# Reading a nanobody interface on a pilus assembly protein

The target is a pilus assembly protein from Planctomycetota, possibly a single domain of it: MAVVSPLLFAMLFGIIEYGWVFSVRQTLTTAAREGARLASLPGSSESQVQQRVNEVVGPLGLAGVVRTQLTRSTIDEPTENLRVWVHYGDVTLVGQFFGSTNFNLEAVCSMRKEGMD

The starting binder is a 124-residue nanobody: QVQLQESGGGLEQAGDSLRLSCAASGLTSSNSDSGWFRQAPGKEREFVAYIDWRDGETYYTNSVKGRFTISRDNAKNTVYLQMNSLKPEDTAVYYCARYEGYGLITSEGNYDYWGQGTQVTVSS

Here is the predicted structure of the unmutated complex.
């Protein structure tokens, strides 16, 4: 009957969207970790950190939608903090069928600047 | 065609407060992140503040942290910069911008739409 077919499509789209979102979150986490690690090294630049983020997120096609904020260490706060995020509406495959897409997917990683301790 | 119009600039005394407004008109207006930049005489334009339109997270350059507050009114498509405890070092032309690009939010090259600027002068 027609009711069964819509339910099967909803389940299929749900599985696809979940797997995709998981992949995006894992990639953002890796980008934040790799970028923060690079940022913790002496002499690293913001452009080098951004380039590393782009290299990590590129295989999933996210380089054109990813936002980056690097908060540099100071004497009072000796950690490098990297936030990498996307607006969910910009990356979703079928999420609009399941609810609002007005939120962000993000990863944050902090690392102590080398030579501070 | 997106138009950004800053207002609220002027001459203030050190320690005073001033609020800048940036109203947007056009097609791209309500669903983009916003930032403020400033350019002091003889210096390059520098990042001041940023706000994410979805979750409202904000970031500030260190020299204004704790003194300036960025906010937005989505219904009015307007972004504000509340500047408290003004210092002579804050004297600059302030620009609002919309971020529809990608990458570092502190890089002016990643912002797509800019206002004309409003002058803020702080005397000691």

The site spans strands (target Arg67 to Leu70, Arg83, Trp85, His87 and Asn104), a helix (Glu46, Val49 and Gln50) and nearby loops. The binder's CDR3 runs alongside target Val66 and Thr68, while CDR2 faces Trp85 and His87. Numbering is sequential along each chain, with no antibody scheme applied.

All complexes here are computer models, and all outcomes are predictions rather than measurements. Each trial mutates the current lead, initially the starting binder, and is judged against it.

## Trial 1

Q: Binder Leu104 in CDR3 touches target Glu46, Gln50 and Thr68, and its backbone hydrogen-bonds to Gln50. What does Leu104→Met do?

A: Predicted affinity increases greatly, and this becomes the current lead. Methionine keeps the backbone bond and also reaches target Gln69 and Leu70. Its longer, flexible side chain probably fits better between helix and strand.

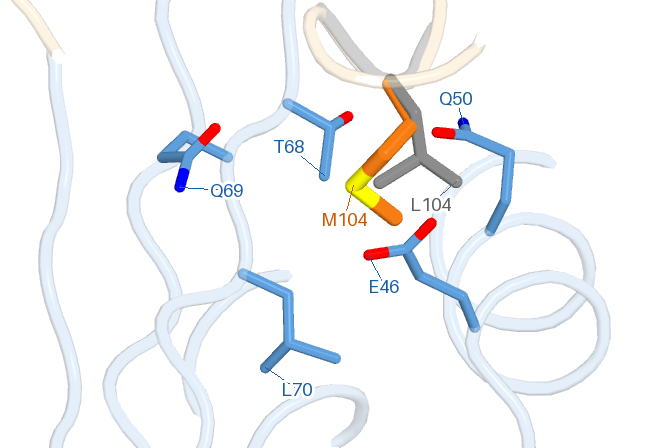
Leu104→Met with target Glu46, Gln50, Thr68, Gln69 and Leu70; in close-ups the old side chain is gray, the new one orange and the target's residues blue. Dashes in these pictures mark polar contacts in a single prediction; the text counts only contacts that most of the models share.

## Trial 2

Q: In CDR3, Tyr99 rests against target Arg67, Glu100 has no lasting contact, and Thr106 hydrogen-bonds to target Glu46. What follows from Tyr99→Phe, Glu100→Arg and Thr106→Asp together?

A: The modelled interface improves, and all three are carried forward. Phe99 still meets Arg67, Arg100 has no lasting contact either, and Asp106 trades the hydrogen bond for a like charge near Glu46. These contacts do not explain the gain, and no single mutation can be credited.

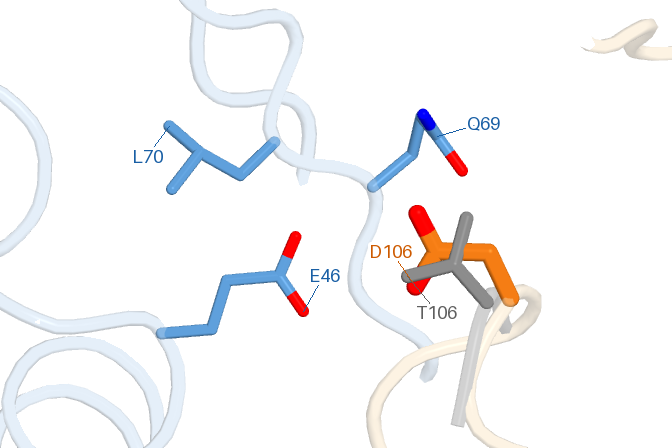
Thr106→Asp with target Glu46, Gln69 and Leu70.

## Trial 3

Q: In CDR2, Asp52 hydrogen-bonds to target Trp85 and His87, and Asp55 to target Asn104. Binder Met104 now lies against target Glu46, Val49, Gln50, Thr68 and Leu70. How do Asp52→Glu, Asp55→Glu and Met104→Lys fare?

A: The variant is expected to be a much weaker binder and is dropped. Both glutamates find rearranged hydrogen bonds. Lysine forms a salt bridge with Glu46 but leaves Val49, Thr68 and Leu70. That lost packing may outweigh the charge pair, though the glutamates could share the blame.

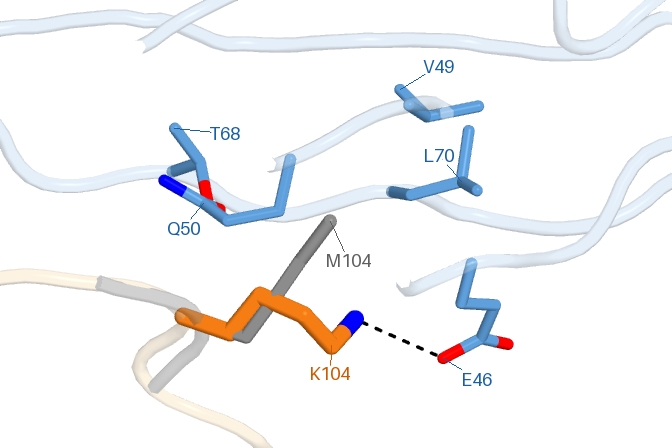
Met104→Lys with target Glu46, Val49, Gln50, Thr68 and Leu70.

## Trial 4

Q: Binder Asp52 bonds to the ring nitrogens' host residues, target Trp85 and His87. What happens with Asp52→Thr alone?

A: Predicted affinity decreases sharply, so aspartate stays. Threonine makes no lasting contact, and binder Tyr50 and Trp53 lose touch with Trp85 and His87, respectively. A small hydroxyl apparently cannot replace the carboxylate in positioning CDR2.

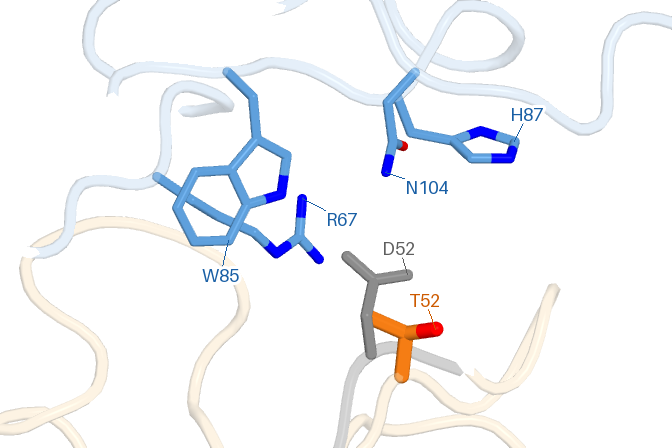
Asp52→Thr with target Arg67, Trp85, His87 and Asn104.

## Trial 5

Q: Tyr59 in CDR2 lies against target Gln69, Arg83 and Trp85, and hydrogen-bonds to Arg83. What does Tyr59→Arg bring?

A: It is predicted to weaken binding and is not kept. Arginine hydrogen-bonds to Gln69 but leaves Trp85 and brings positive charge close to Arg83. Repulsion and the missing aromatic surface are plausible causes.

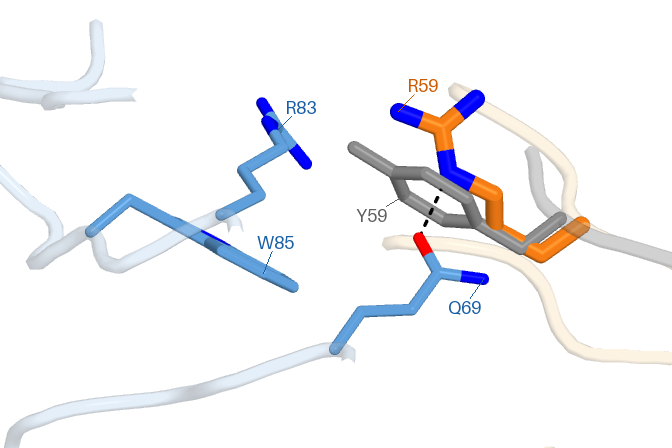
Tyr59→Arg with target Gln69, Arg83 and Trp85.

## Trial 6

Q: Asp33 in CDR1 forms a salt bridge with target Arg67, Asp55 bonds to target Asn104, and the backbone of binder Gly103 pairs with target Val66 and Thr68. What comes of Asp33→Ile, Asp55→Ser and Gly103→Ala?

A: The modelled interface deteriorates severely, and the current lead stands. The binder cannot be placed reliably, so there are no new contacts to read. Removing the charge partner of Arg67 is one suspect, but this trial cannot separate the mutations.

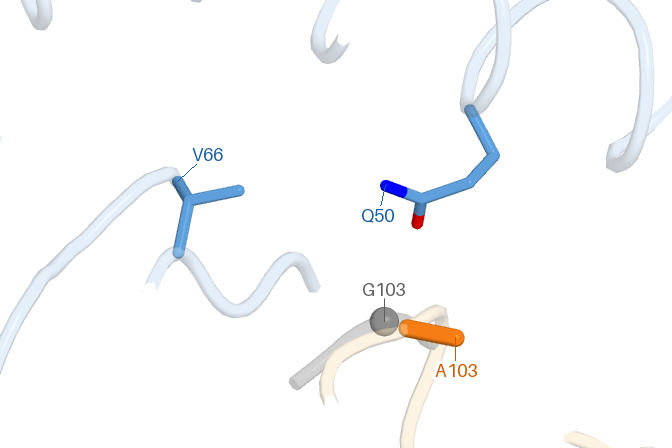
Gly103→Ala with target Gln50 and Val66.

## Trial 7

Q: Tyr50 in CDR2 leans on target Trp85. What is the effect of Tyr50→Met?

A: Predicted affinity is about unchanged, and tyrosine is retained. Methionine only grazes target Arg67, while binder Asp52 exchanges its bonds to Trp85 and His87 for a salt bridge with Arg67. That rearrangement may offset the lost ring contact.

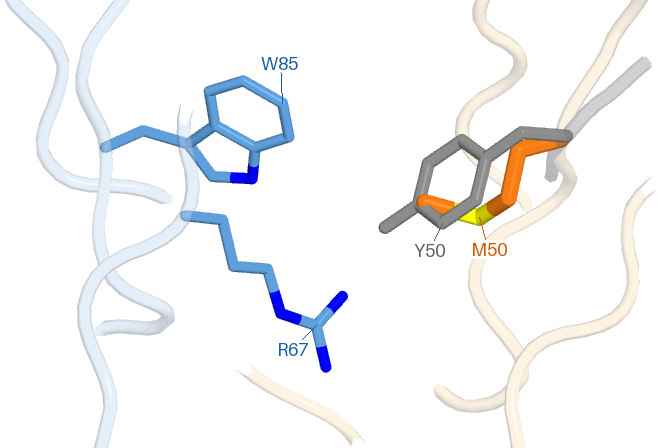
Tyr50→Met with target Arg67 and Trp85.

## Trial 8

Q: Binder Arg54 in CDR2 touches target His87, Asn102 and Phe103, and hydrogen-bonds to Asn102 and the backbone of target Thr101. How does Arg54→Ile compare?

A: The mutation is predicted to strengthen binding, giving a new current lead. Isoleucine gives up those hydrogen bonds, keeps the packing and adds target Asn104. A compact, uncharged side chain seems to suit this patch better than a long, charged one.

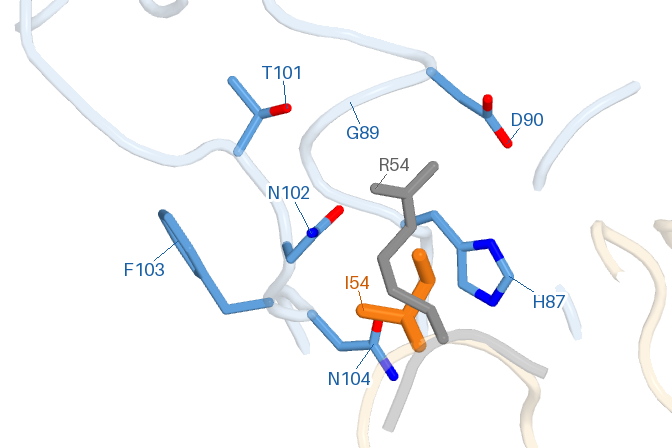
Arg54→Ile with target His87, Thr101, Asn102, Phe103 and Asn104.

## Trial 9

Q: Binder Tyr50 contacts target Trp85, Asp52 bonds to target Trp85, His87 and Asn104, and Asp106 sits near target Glu46. What do Tyr50→Trp, Asp52→Thr and Asp106→Arg do together?

A: Predicted affinity decreases, and none is kept. Tryptophan maintains the Trp85 contact, arginine merely brushes target Glu46 and Leu70, and threonine again makes no lasting contact. Given trial 4, Asp52→Thr is the likeliest cause.

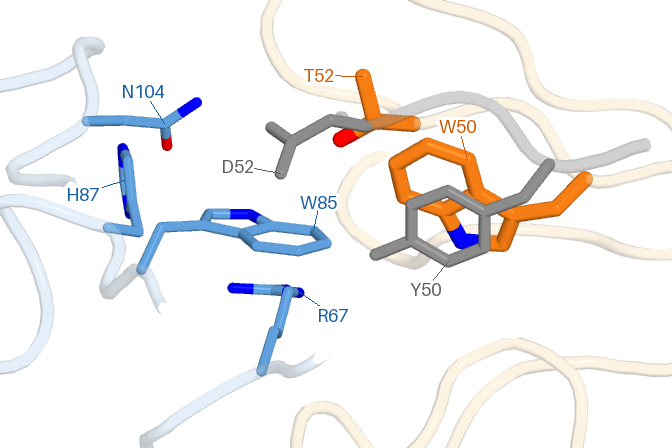
Asp52→Thr and Tyr50→Trp with target Arg67, Trp85, His87 and Asn104.

## Trial 10

Q: Binder Gly101 in CDR3 hydrogen-bonds through its backbone to target Arg67. Where does Gly101→Tyr lead?

A: This design is expected to be a weaker binder, so glycine remains. The backbone bond survives and the ring adds no contact, which leaves the decline unexplained. The loop may need glycine's small size or flexibility.

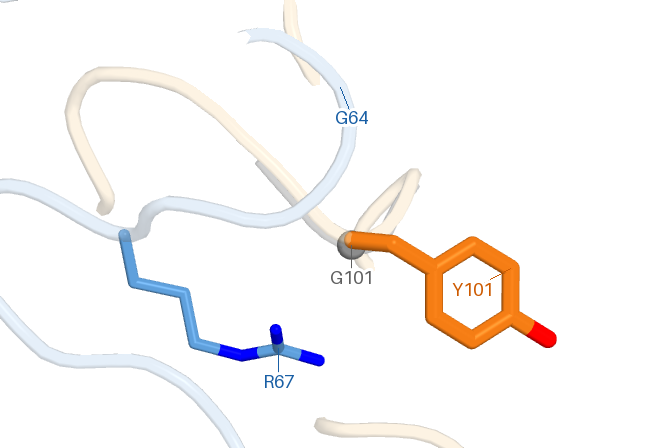
Gly101→Tyr with target Gly64 and Arg67.

## Trial 11

Q: Ile105 in CDR3 pairs its backbone with target Thr68 and sets its side chain against target Gln69 and Trp85. What about Ile105→Phe?

A: The modelled interface deteriorates, and the mutation is discarded. Phenylalanine touches the same side chains, but the backbone bond disappears, as does the contact of binder Tyr50 with Trp85. The bulkier ring probably pushes the paired backbones apart.

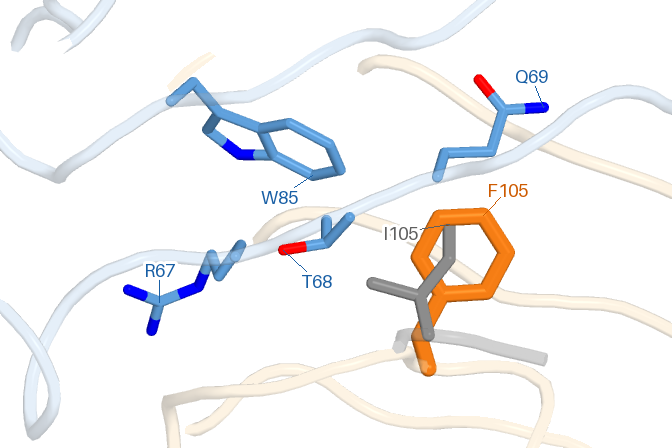
Ile105→Phe with target Arg67, Thr68, Gln69 and Trp85.

## Trial 12

Q: Binder Ile54 nestles against target His87, Asn102, Phe103 and Asn104. What does Ile54→Thr change?

A: Predicted affinity holds about level, and isoleucine stays. Threonine keeps those contacts and adds a hydrogen bond to His87. Both residues are compact and branched, suggesting that shape matters more here than hydrophobicity.

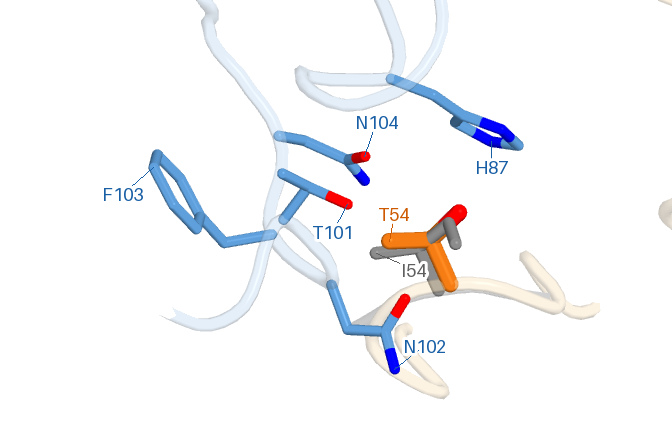
Ile54→Thr with target His87, Thr101, Asn102, Phe103 and Asn104.

## Trial 13

Q: Binder Tyr102 in CDR3 lies along target Gly64 and Val65. How does Tyr102→Ser fare?

A: The modelled interface is about as good as before, and the current lead is unchanged. Serine touches the same loop residues, so the ring appears to contribute little.

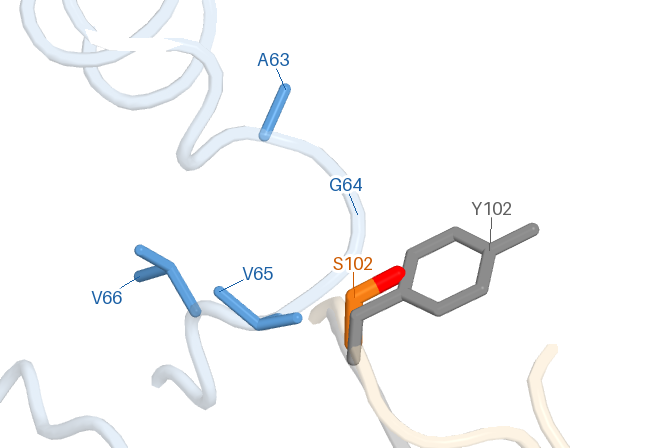
Tyr102→Ser with target Ala63, Gly64, Val65 and Val66.

## Trial 14

Q: Binder Gly103 makes backbone bonds to target Val66 and Thr68. What follows from Gly103→Asp?

A: It is predicted to leave binding much the same and is not adopted. Aspartate preserves the pairing and hydrogen-bonds to target Gln50 and Asn54. The new bonds may only repay the cost of taking water away from the carboxylate.

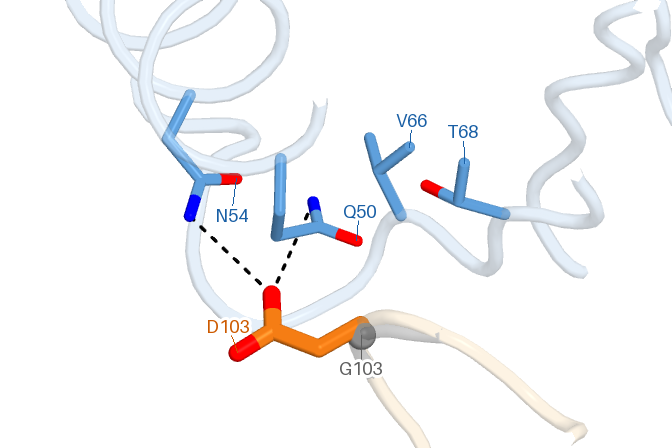
Gly103→Asp with target Gln50, Asn54, Val66 and Thr68.

## Trial 15

Q: Binder Asp55 bonds to target Asn104, Gly101 bonds to target Arg67, and Met104 sits between the target's helix and strand. What do Asp55→Thr, Gly101→Ala and Met104→Lys produce?

A: Predicted affinity decreases steeply, and the set is dropped. Threonine touches Asn104 without the hydrogen bond, while alanine keeps the backbone bond. As in trial 3, lysine pairs with target Glu46 and abandons Val49, Thr68 and Leu70. The repetition casts suspicion on lysine, though it is never tried alone.

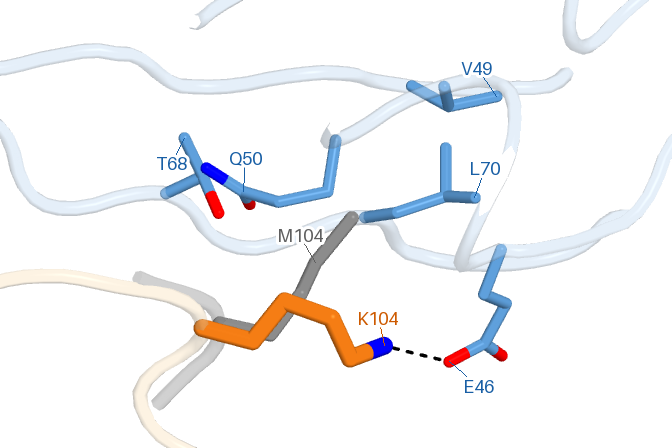
Met104→Lys with target Glu46, Val49, Gln50, Thr68 and Leu70.

## Trial 16

Q: Binder Gly103 meets target Val66 and Thr68 through its backbone only. What does Gly103→Ala do by itself?

A: An equally good binder, roughly, is expected, and glycine is retained. Alanine keeps the pairing and touches target Gln50. The backbone seems to be what counts here, so the loss in trial 6 more likely involves the mutations at Asp33 or Asp55.

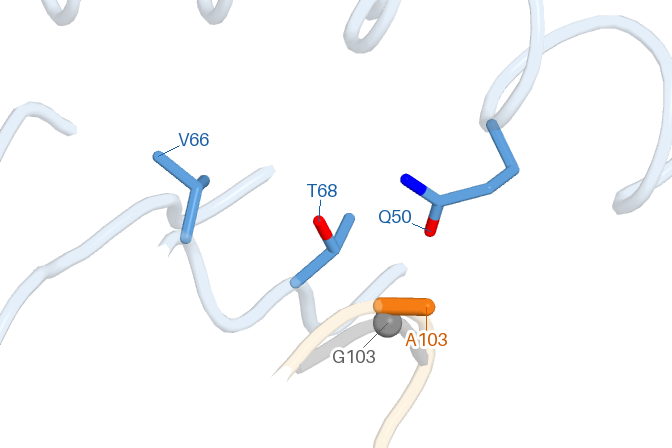
Gly103→Ala with target Gln50, Val66 and Thr68.

## Trial 17

Q: Binder Asp55 bonds to target Asn104, Phe99 rests against target Arg67, and Tyr102 touches target Gly64 and Val65. What results from Asp55→Asn, Phe99→Ser and Tyr102→Glu?

A: Together they are predicted to weaken binding greatly, and the current lead stands. Asparagine keeps its hydrogen bond, serine loses Arg67, and glutamate touches only Gly64. Binder Asp52 also loses its bonds to target Trp85 and Asn104. Removing the ring beside Arg67 is a plausible cause, but either charge change could contribute.

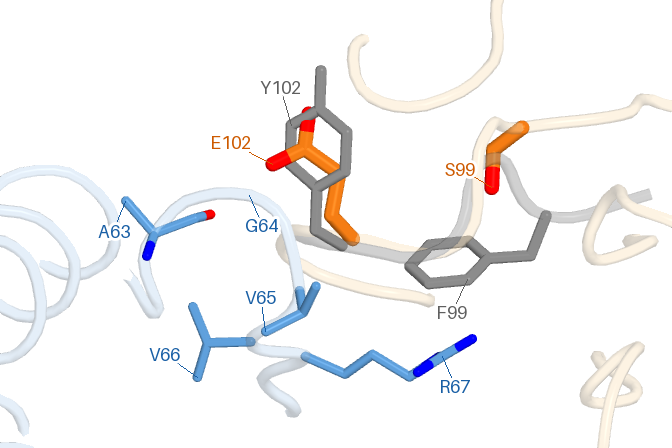
Tyr102→Glu and Phe99→Ser with target Ala63, Gly64, Val65, Val66 and Arg67.

## The resulting design

The best design overall comes from trial 8 and carries Arg54→Ile, Tyr99→Phe, Glu100→Arg, Leu104→Met and Thr106→Asp. Its interface is modelled with confidence, and it is expected to be a much stronger binder than the start.

Its sequence is: QVQLQESGGGLEQAGDSLRLSCAASGLTSSNSDSGWFRQAPGKEREFVAYIDWIDGETYYTNSVKGRFTISRDNAKNTVYLQMNSLKPEDTAVYYCARFRGYGMIDSEGNYDYWGQGTQVTVSS

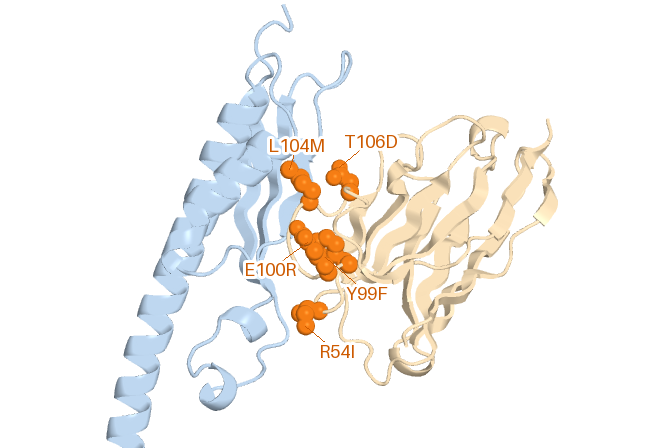
The whole final complex, with the target pale blue, the binder pale orange and the side chains that differ from the start as orange spheres.

## What this target wants

In CDR3, the predictions favor backbone pairing with target Val66 and Thr68 through binder positions 103 and 105. Methionine at binder 104, reaching from the helix to target Leu70, gives the largest gain from a single mutation. Isoleucine is preferred to phenylalanine at binder 105, and glycine to tyrosine at 101. Binder 102 tolerates serine, and 103 tolerates alanine or aspartate.

In CDR2, they favor aspartate at binder 52 for target Trp85 and His87, a compact branched residue at 54, and tyrosine at 59 beside target Arg83. Binder Asp33 and Phe99, both facing target Arg67, and binder Asp55 look worth keeping, although the losses there come only from combined mutations.

The models argue against threonine at binder 52, positive charge at 59, bulky rings at 101 and 105 and, less certainly, lysine at 104. An added hydrogen bond or salt bridge does not by itself raise predicted affinity; close fit and intact backbone pairing appear to be better guides.